Side-chain changes in a minibinder against a Sphingomonas FG-GAP repeat protein

The chemical problem at this site was to match two unlike surfaces at once. One was a target loop rich in glycine, serine and alanine, with more backbone than side chain to hold. The other was a set of strands mixing aromatic and charged residues. The target was an FG-GAP repeat-containing protein from an unclassified Sphingomonas, possibly just one domain of it, and the binder was an 84-residue miniprotein.

Target sequence: MSQRWGNTWTIFAMVALIGPCPAYAQAPSNLPGEARTILAEIEQSCRSFGGRVTFNEGFVQQADFNGDGKQDYVIDWGMPTCSTASAGYCGSAGCMQSVYISNAAGYLSGVDFYGLTPRIRMRQSRPILTLDVTEGSESWGWTGKAFTKLPPAGATAIKPSQSRPKARRSN

Starting binder: MELRIEEVNVLPNGNIPARVVFRDRRYFVFLRNLDPDLDLPPSEQRYELSIFEDGVQVVKREVTGANLREDIERAVEEYEEAER

This is the structural model for those sequences.
Amino acid sequence: MSQRWGNTWTIFAMVALIGPCPAYAQAPSNLPGEARTILAEIEQSCRSFGGRVTFNEGFVQQADFNGDGKQDYVIDWGMPTCSTASAGYCGSAGCMQSVYISNAAGYLSGVDFYGLTPRIRMRQSRPILTLDVTEGSESWGWTGKAFTKLPPAGATAIKPSQSRPKARRSN
Amino acid sequence: MELRIEEVNVLPNGNIPARVVFRDRRYFVFLRNLDPDLDLPPSEQRYELSIFEDGVQVVKREVTGANLREDIERAVEEYEEAER
């Protein structure tokens, strides 16, 4: 129908997409089942608007949060974009993210987060998740059962009562 | 009516992000539409309600569109009582 003028958008030659880091530019083939379900919803929604999904840098990050030798996933649902519609997983203060921790049967149900720029940092030789939220950055560490909030970097006074587990399993 | 909704948007896929305040505490709310392909009356639409404090989910449950404000307020109130 209006495909005739789509040519102006043949920025086609810009093959030099965002660098050659396929792990964050494309969805890996082995995402946990819950993540695949959400990805299918994103692709279906975009298709219903006649568009195509592009996965951007930071969509998938991996680390071994629980130390079992199997990679865990941090998925930023704000990174997939649709050429014809606005993002379906973001609000004014951030986007949805999900963290999938491995276990013997595969993966636990995702622990969800809401914010911007999820990133994996190393603290005391352990991976932690850092996220931008309304009042700055927050960091979370896996306890074996849940993510617990960590003190800010450089604030080394260890007060166990200051950190409370906030993460919940999705049942 | 202690819940105040500061912002709410309906996204093209039917998901609904919102920002709310309850008793001077800020929460983010995300309603994920569970039946995006069904043409249901608004009160029958199903959502996964997620409520976040400081970036992490503190509530997750299924609700319908029938009484969203009341369902959100009840969920936050229950969460705060459990934290006492």

All structures and effects here came from a prediction model's assessment of the interface, and none was confirmed by experiment. A script chose the mutations, always in the binder, and each candidate was built on and compared with the best design so far, called the parent.

The first candidate, L11F, was far inferior by the score. Binder L11 sat in a loop and rested against target G88, whereas the phenylalanine version could not be placed on the target with confidence. A glycine offers a close approach to backbone, and a rigid ring may have fitted that spot poorly.

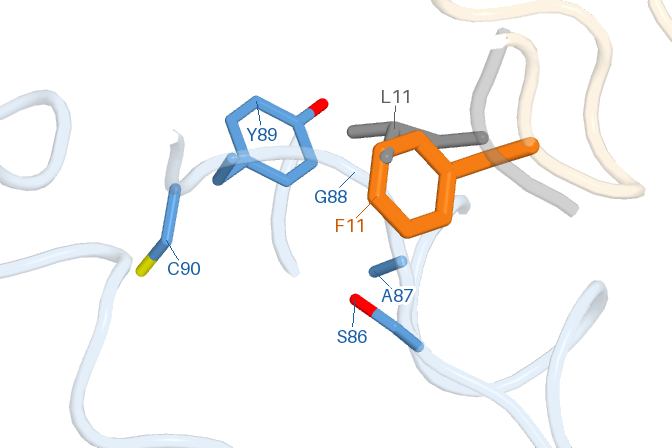
L11F beside target S86 to C90, with the old side chain gray, the new one orange and target residues blue. The close-ups each come from a single predicted structure, whose polar contacts are dashed; the description keeps to bonds found in a majority of the models.

With E7A and F30L together, the modelled interface deteriorated sharply. In the binder's first strand, E7 had hydrogen bonded to target S92, and in its third, F30 had lain against target Y89 and M96. Alanine cannot make that side-chain bond and leucine offers less surface than a ring. No reliable complex emerged, and either loss could have been responsible.

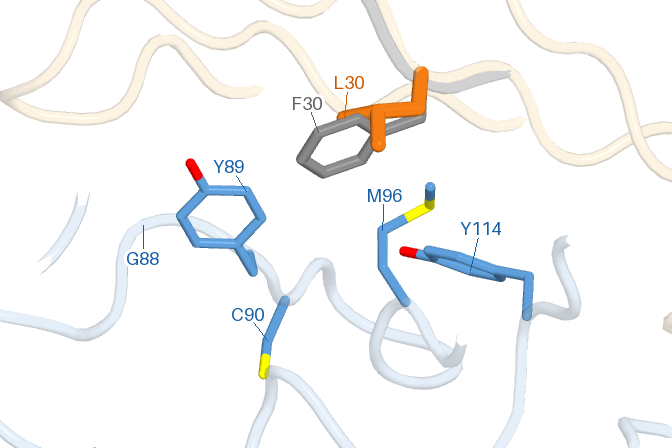
F30L overlaid on the parent's pose, near target Y89, M96 and Y114.

L11E with E53D also scored far below the parent, leaving the binding geometry uncertain. Binder E53, in the fourth strand, had no consistent partner on the target. Suspicion therefore fell on L11E, which put a carboxylate where leucine had covered target G88, though the pair did not separate the effects.

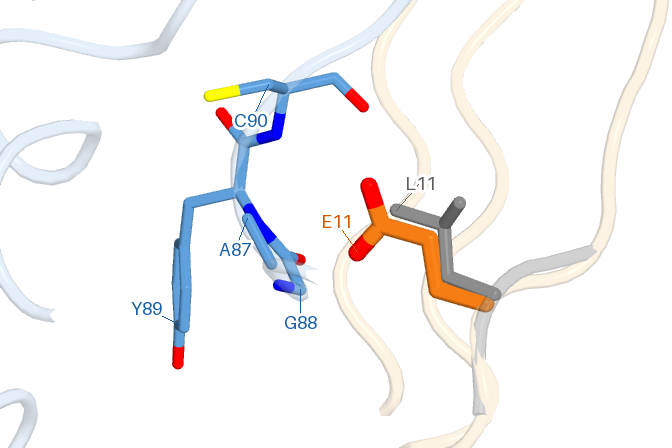
L11E overlaid on the parent's pose, beside target A87 to C90.

The next candidate combined N15Q and E83N and was greatly inferior. The binder's loop residue N15 had hydrogen bonded to the backbone of target G88, while E83, in the helix, made no lasting contact. Glutamine keeps the amide but adds a methylene, which might have overshot a fixed backbone partner. This remained a guess, given the second mutation and the lack of a trustworthy pose.

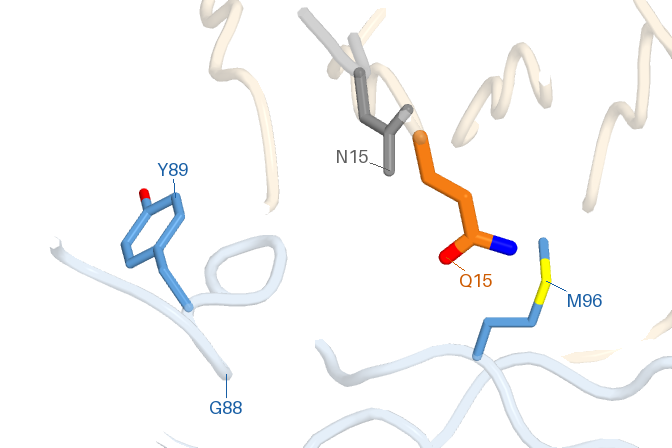
N15Q with target G88, Y89 and M96.

Pairing F30L with D54N made the modelled interface much worse, and the model settled on no convincing arrangement. Besides removing the ring from target Y89 and M96, this neutralized a binder loop aspartate that had formed a salt bridge with target K149. Both candidates containing F30L had fared badly, but neither tested it alone.

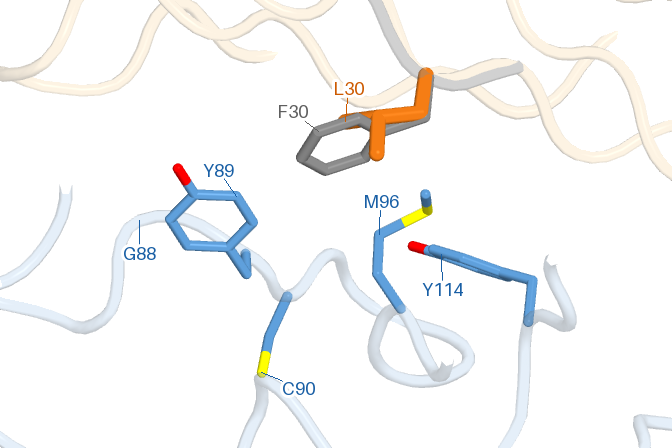
F30L set onto the parent's pose, among target G88, Y89, C90, M96 and Y114.

R32K was inferior by the score, by a more moderate margin. Lysine in the binder's third strand kept arginine's salt bridge to target E41 and added contact with target Y89, while binder V56 lost its contact with target F113. Positive charge alone was apparently not enough. Arginine's broad guanidinium may have suited the site better, but the local contacts did not explain the decline.

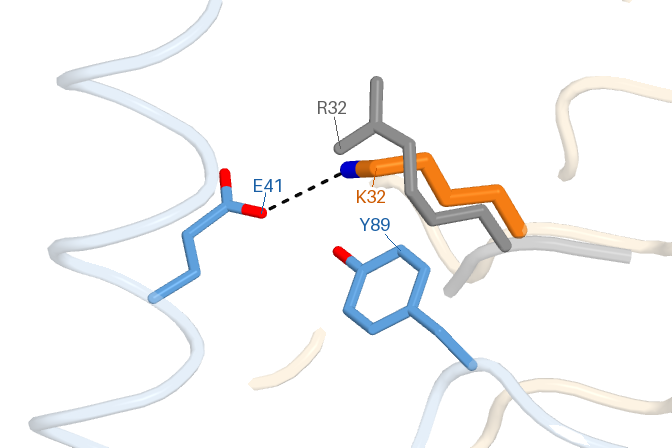
R32K with target E41 and Y89.

A large deterioration followed E7R. The glutamate had hydrogen bonded to target S92, and with arginine the predicted placement became unreliable. Replacing an acceptor with a longer, oppositely charged donor plausibly disrupted that pairing, and this time no other mutation shared the responsibility.

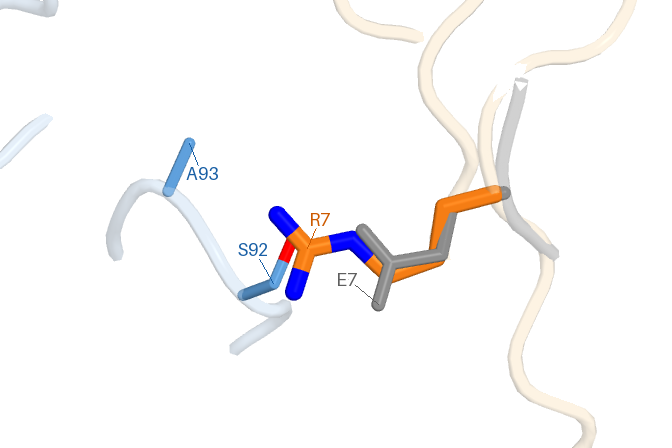
E7R overlaid on the parent's pose, next to target S92 and A93.

Q57A plus K60N proved far inferior and yielded no dependable complex. Both positions lay in the binder's fifth strand and engaged target D112, Q57 through packing and a backbone-to-backbone hydrogen bond, K60 through a salt bridge. Alanine could in principle keep the backbone bond, so the lost packing, the lost charge or both seemed likelier causes.

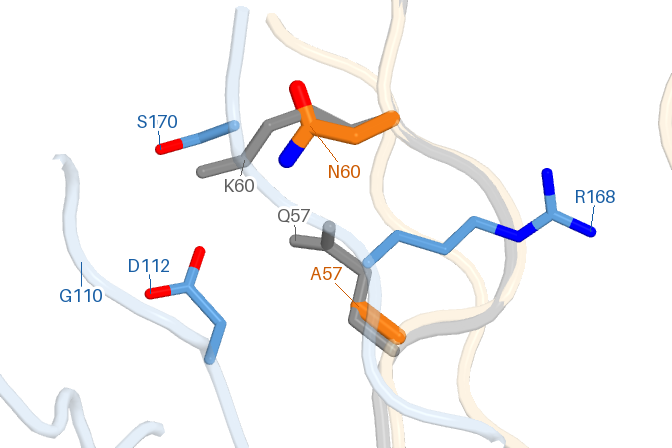
Q57A and K60N overlaid on the parent's pose, near target G110, D112, R168 and S170.

For L11A, the modelled interface deteriorated greatly. Alanine only grazed target S86, A87 and G88. Binder N13 and N15 both lost their hydrogen bonds to the G88 backbone, and N13 no longer lay against that glycine, bonding to the backbone of target A87 instead. Binder F30 picked up contact with G88. Leucine thus appeared to help hold the neighboring asparagines in register.

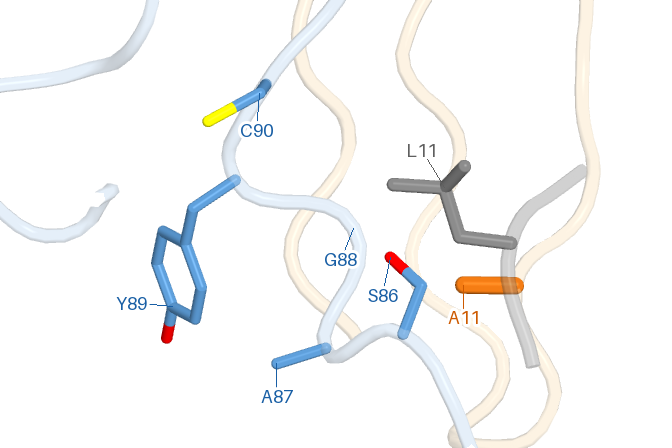
L11A beside the target loop from S86 to C90.

F52E came out far inferior by the score. From the binder's fourth strand, F52 had spread across target M96, D112, F113 and Y114. Glutamate would bring a negative charge to a largely hydrophobic patch, next to an aspartate, which may be why no credible docking was found.

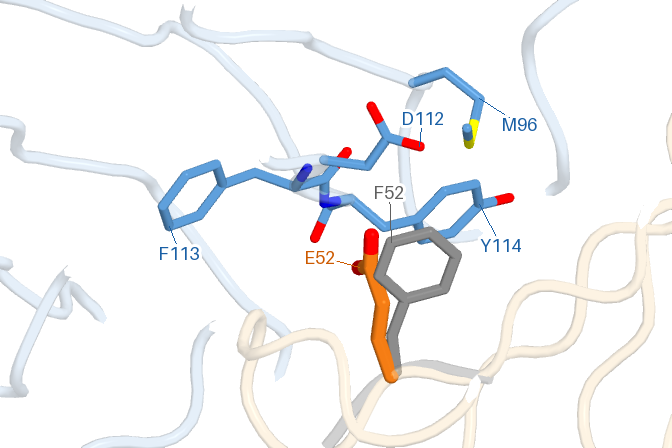
F52E overlaid on the parent's pose, facing target M96, D112, F113 and Y114.

Making F52T and K60L together caused another steep deterioration, with the binder's position left unresolved. Threonine was probably too small to cover the patch beneath F52, and leucine could not replace the salt bridge from K60 to target D112. Their separate costs were unknown.

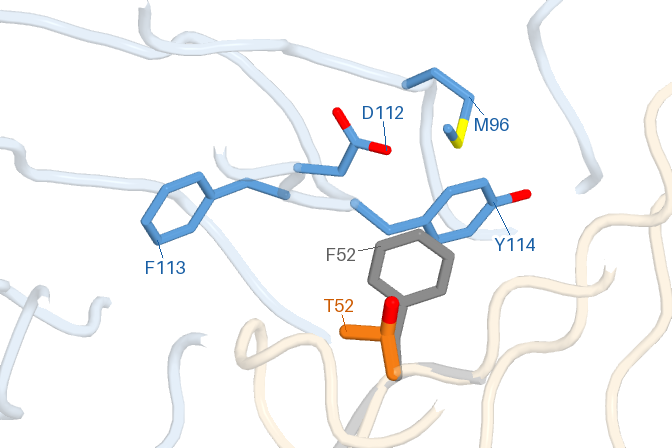
F52T set onto the parent's pose, with target M96, D112, F113 and Y114.

V56I was far superior by the score. Valine in the binder's fifth strand had nestled against target F113 and W140, and isoleucine kept both while also reaching target V111. It preserves the beta-branching that suits a strand and adds a carbon, which probably filled this hydrophobic space more completely. This candidate became the parent.

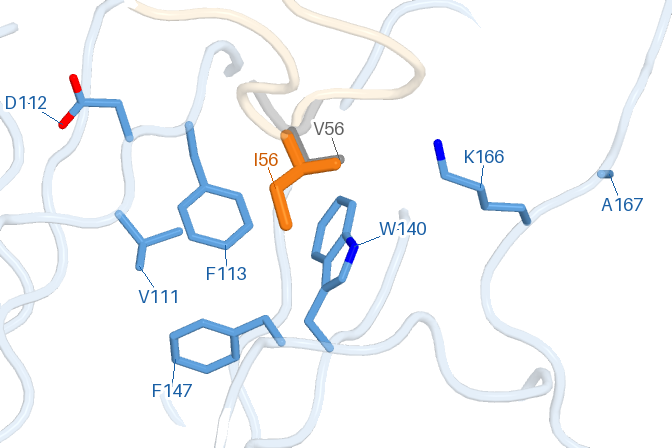
V56I among target residues including V111, F113, W140 and F147.

On that background, F30K made the modelled interface far worse. The ring had rested on target Y89 and M96, and the lysine version had no well-defined pose. Together with the leucine candidates, this suggested a need for a broad nonpolar face that a slender, charged chain could not supply.

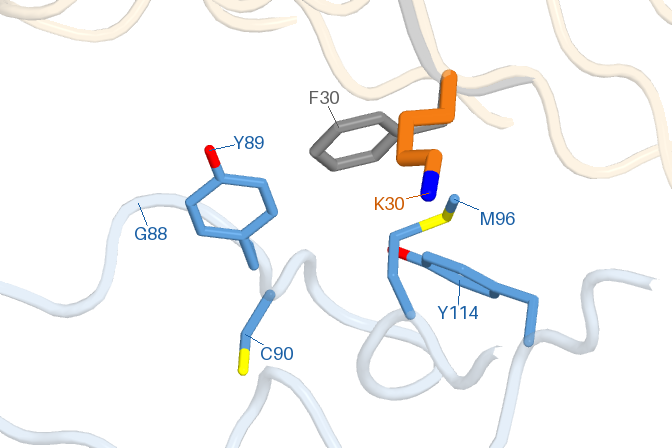
F30K overlaid on the parent's pose, near target Y89, C90, M96 and Y114.

With S50Y and G55S, the modelled interface improved. In the binder's fourth strand, S50 had only brushed target D112, whereas tyrosine lay against both D112 and M96. In the following loop, S55 kept glycine's backbone bond to target Y114 and added hydrogen bonds to target E138, partly through its own backbone, and to W140. Relative to the parent, binder R19 also gained a hydrogen bond to target S92, F30 contact with C90, and R32 packing against E41. Extra ring surface and new polar bonds could each have helped, so the credit belonged to the pair. Both were carried into the new parent.

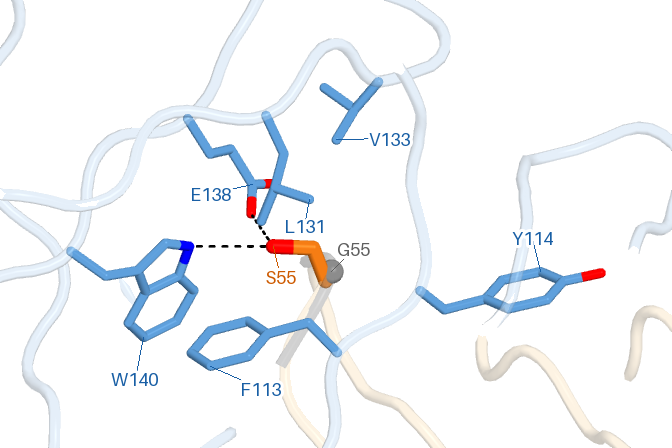
G55S with nearby target residues including Y114, E138 and W140.

F52N was greatly inferior, and the prediction lost its definite placement. In this parent, F52 covered target D112, F113 and Y114. Asparagine is neutral, so charge repulsion could not be a general explanation at this position. What glutamate, threonine and asparagine shared was being smaller and more polar than the ring.

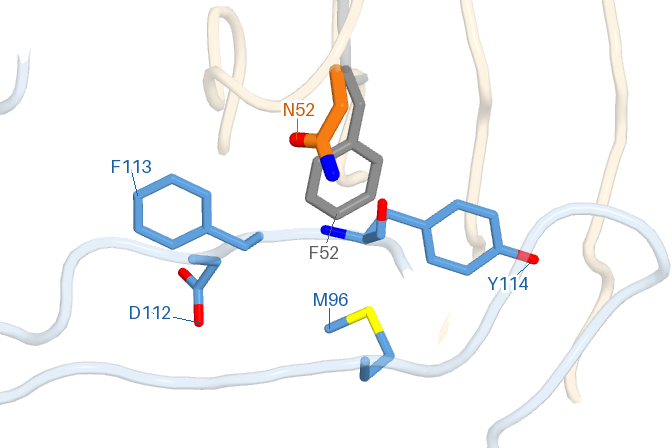
F52N overlaid on the parent's pose, with target M96, D112, F113 and Y114.

R84M left the score essentially unchanged. Neither arginine nor methionine at the binder's C terminus made sustained contact with the target, consistent with a position outside the interface. The parent kept its arginine.

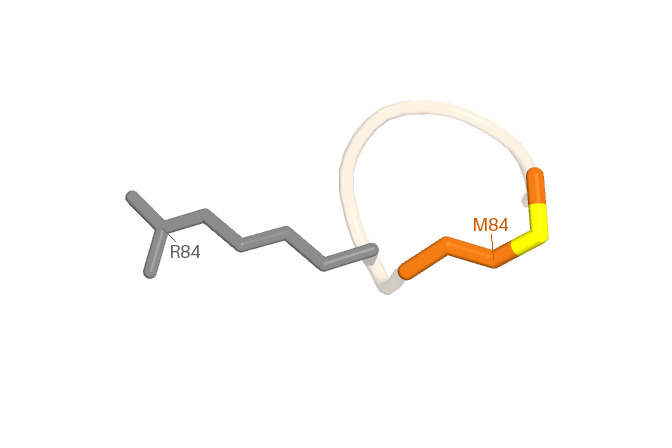
R84M, with no target residue close enough to be drawn.

Repeated on the current parent, L11F was inferior by the score, though less drastically than before. The ring lay against target S86 as well as G88, but binder N13 lost its packing and hydrogen bond at G88 and bonded to the A87 backbone instead. Binder F30 lost target C90, while R32 gained contact with target I38 and Y89. Alanine had shifted N13 in the same way, suggesting that side chains both larger and smaller than leucine disturbed the fit between the loops.

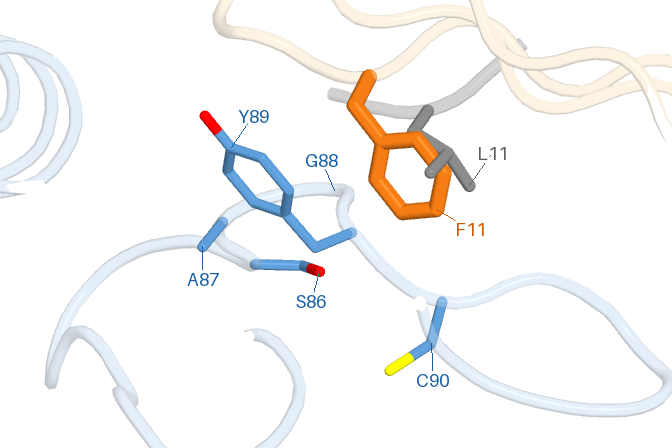
L11F alongside target S86, A87, G88, Y89 and C90.

The best design overall therefore carried S50Y, G55S and V56I. It was far superior to the start by the score, and its interface was predicted with confidence.

Final binder: MELRIEEVNVLPNGNIPARVVFRDRRYFVFLRNLDPDLDLPPSEQRYELYIFEDSIQVVKREVTGANLREDIERAVEEYEEAER

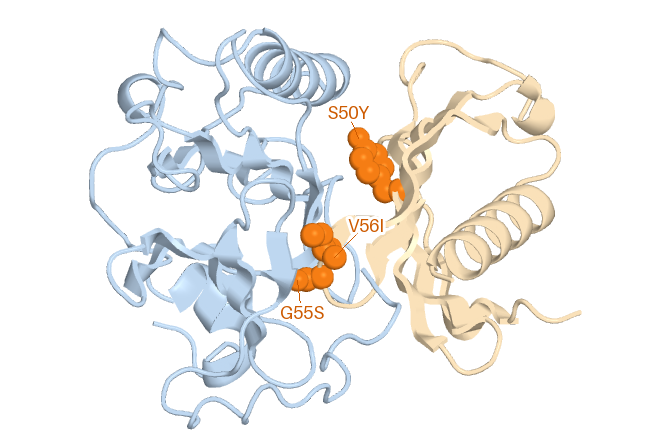
The final complex, with the target pale blue, the binder pale orange and side chains that differ from the start as orange spheres.

Against this target, the predictions favored a hydrophobic center: binder F30 on target Y89 and M96, F52 on target F113 and Y114, and I56 against target F113 and W140. Isoleucine at 56 gave the clearest gain from a single mutation. Binder Y50 and S55 were favored as a pair, supplying a ring near target M96 and a small hydroxyl near target E138 and W140.

At the target's glycine-rich loop, the model preferred leucine at binder position 11, with N13 and N15 bonding to the G88 backbone and E7 to S92. It also preferred arginine over lysine at binder position 32, opposite target E41. The best design retained backbone bonds from S55 and Q57 to target Y114 and D112, and salt bridges from D54 and K60 to target K149 and D112, although D54, Q57 and K60 were only ever changed in combinations.

The predictions argued against small or polar replacements for F30 and F52, against resizing or charging L11, and against reversing the charge at E7. The gains came from modestly extending contacts beside the aromatic center while keeping the loop's hydrogen bonds in place.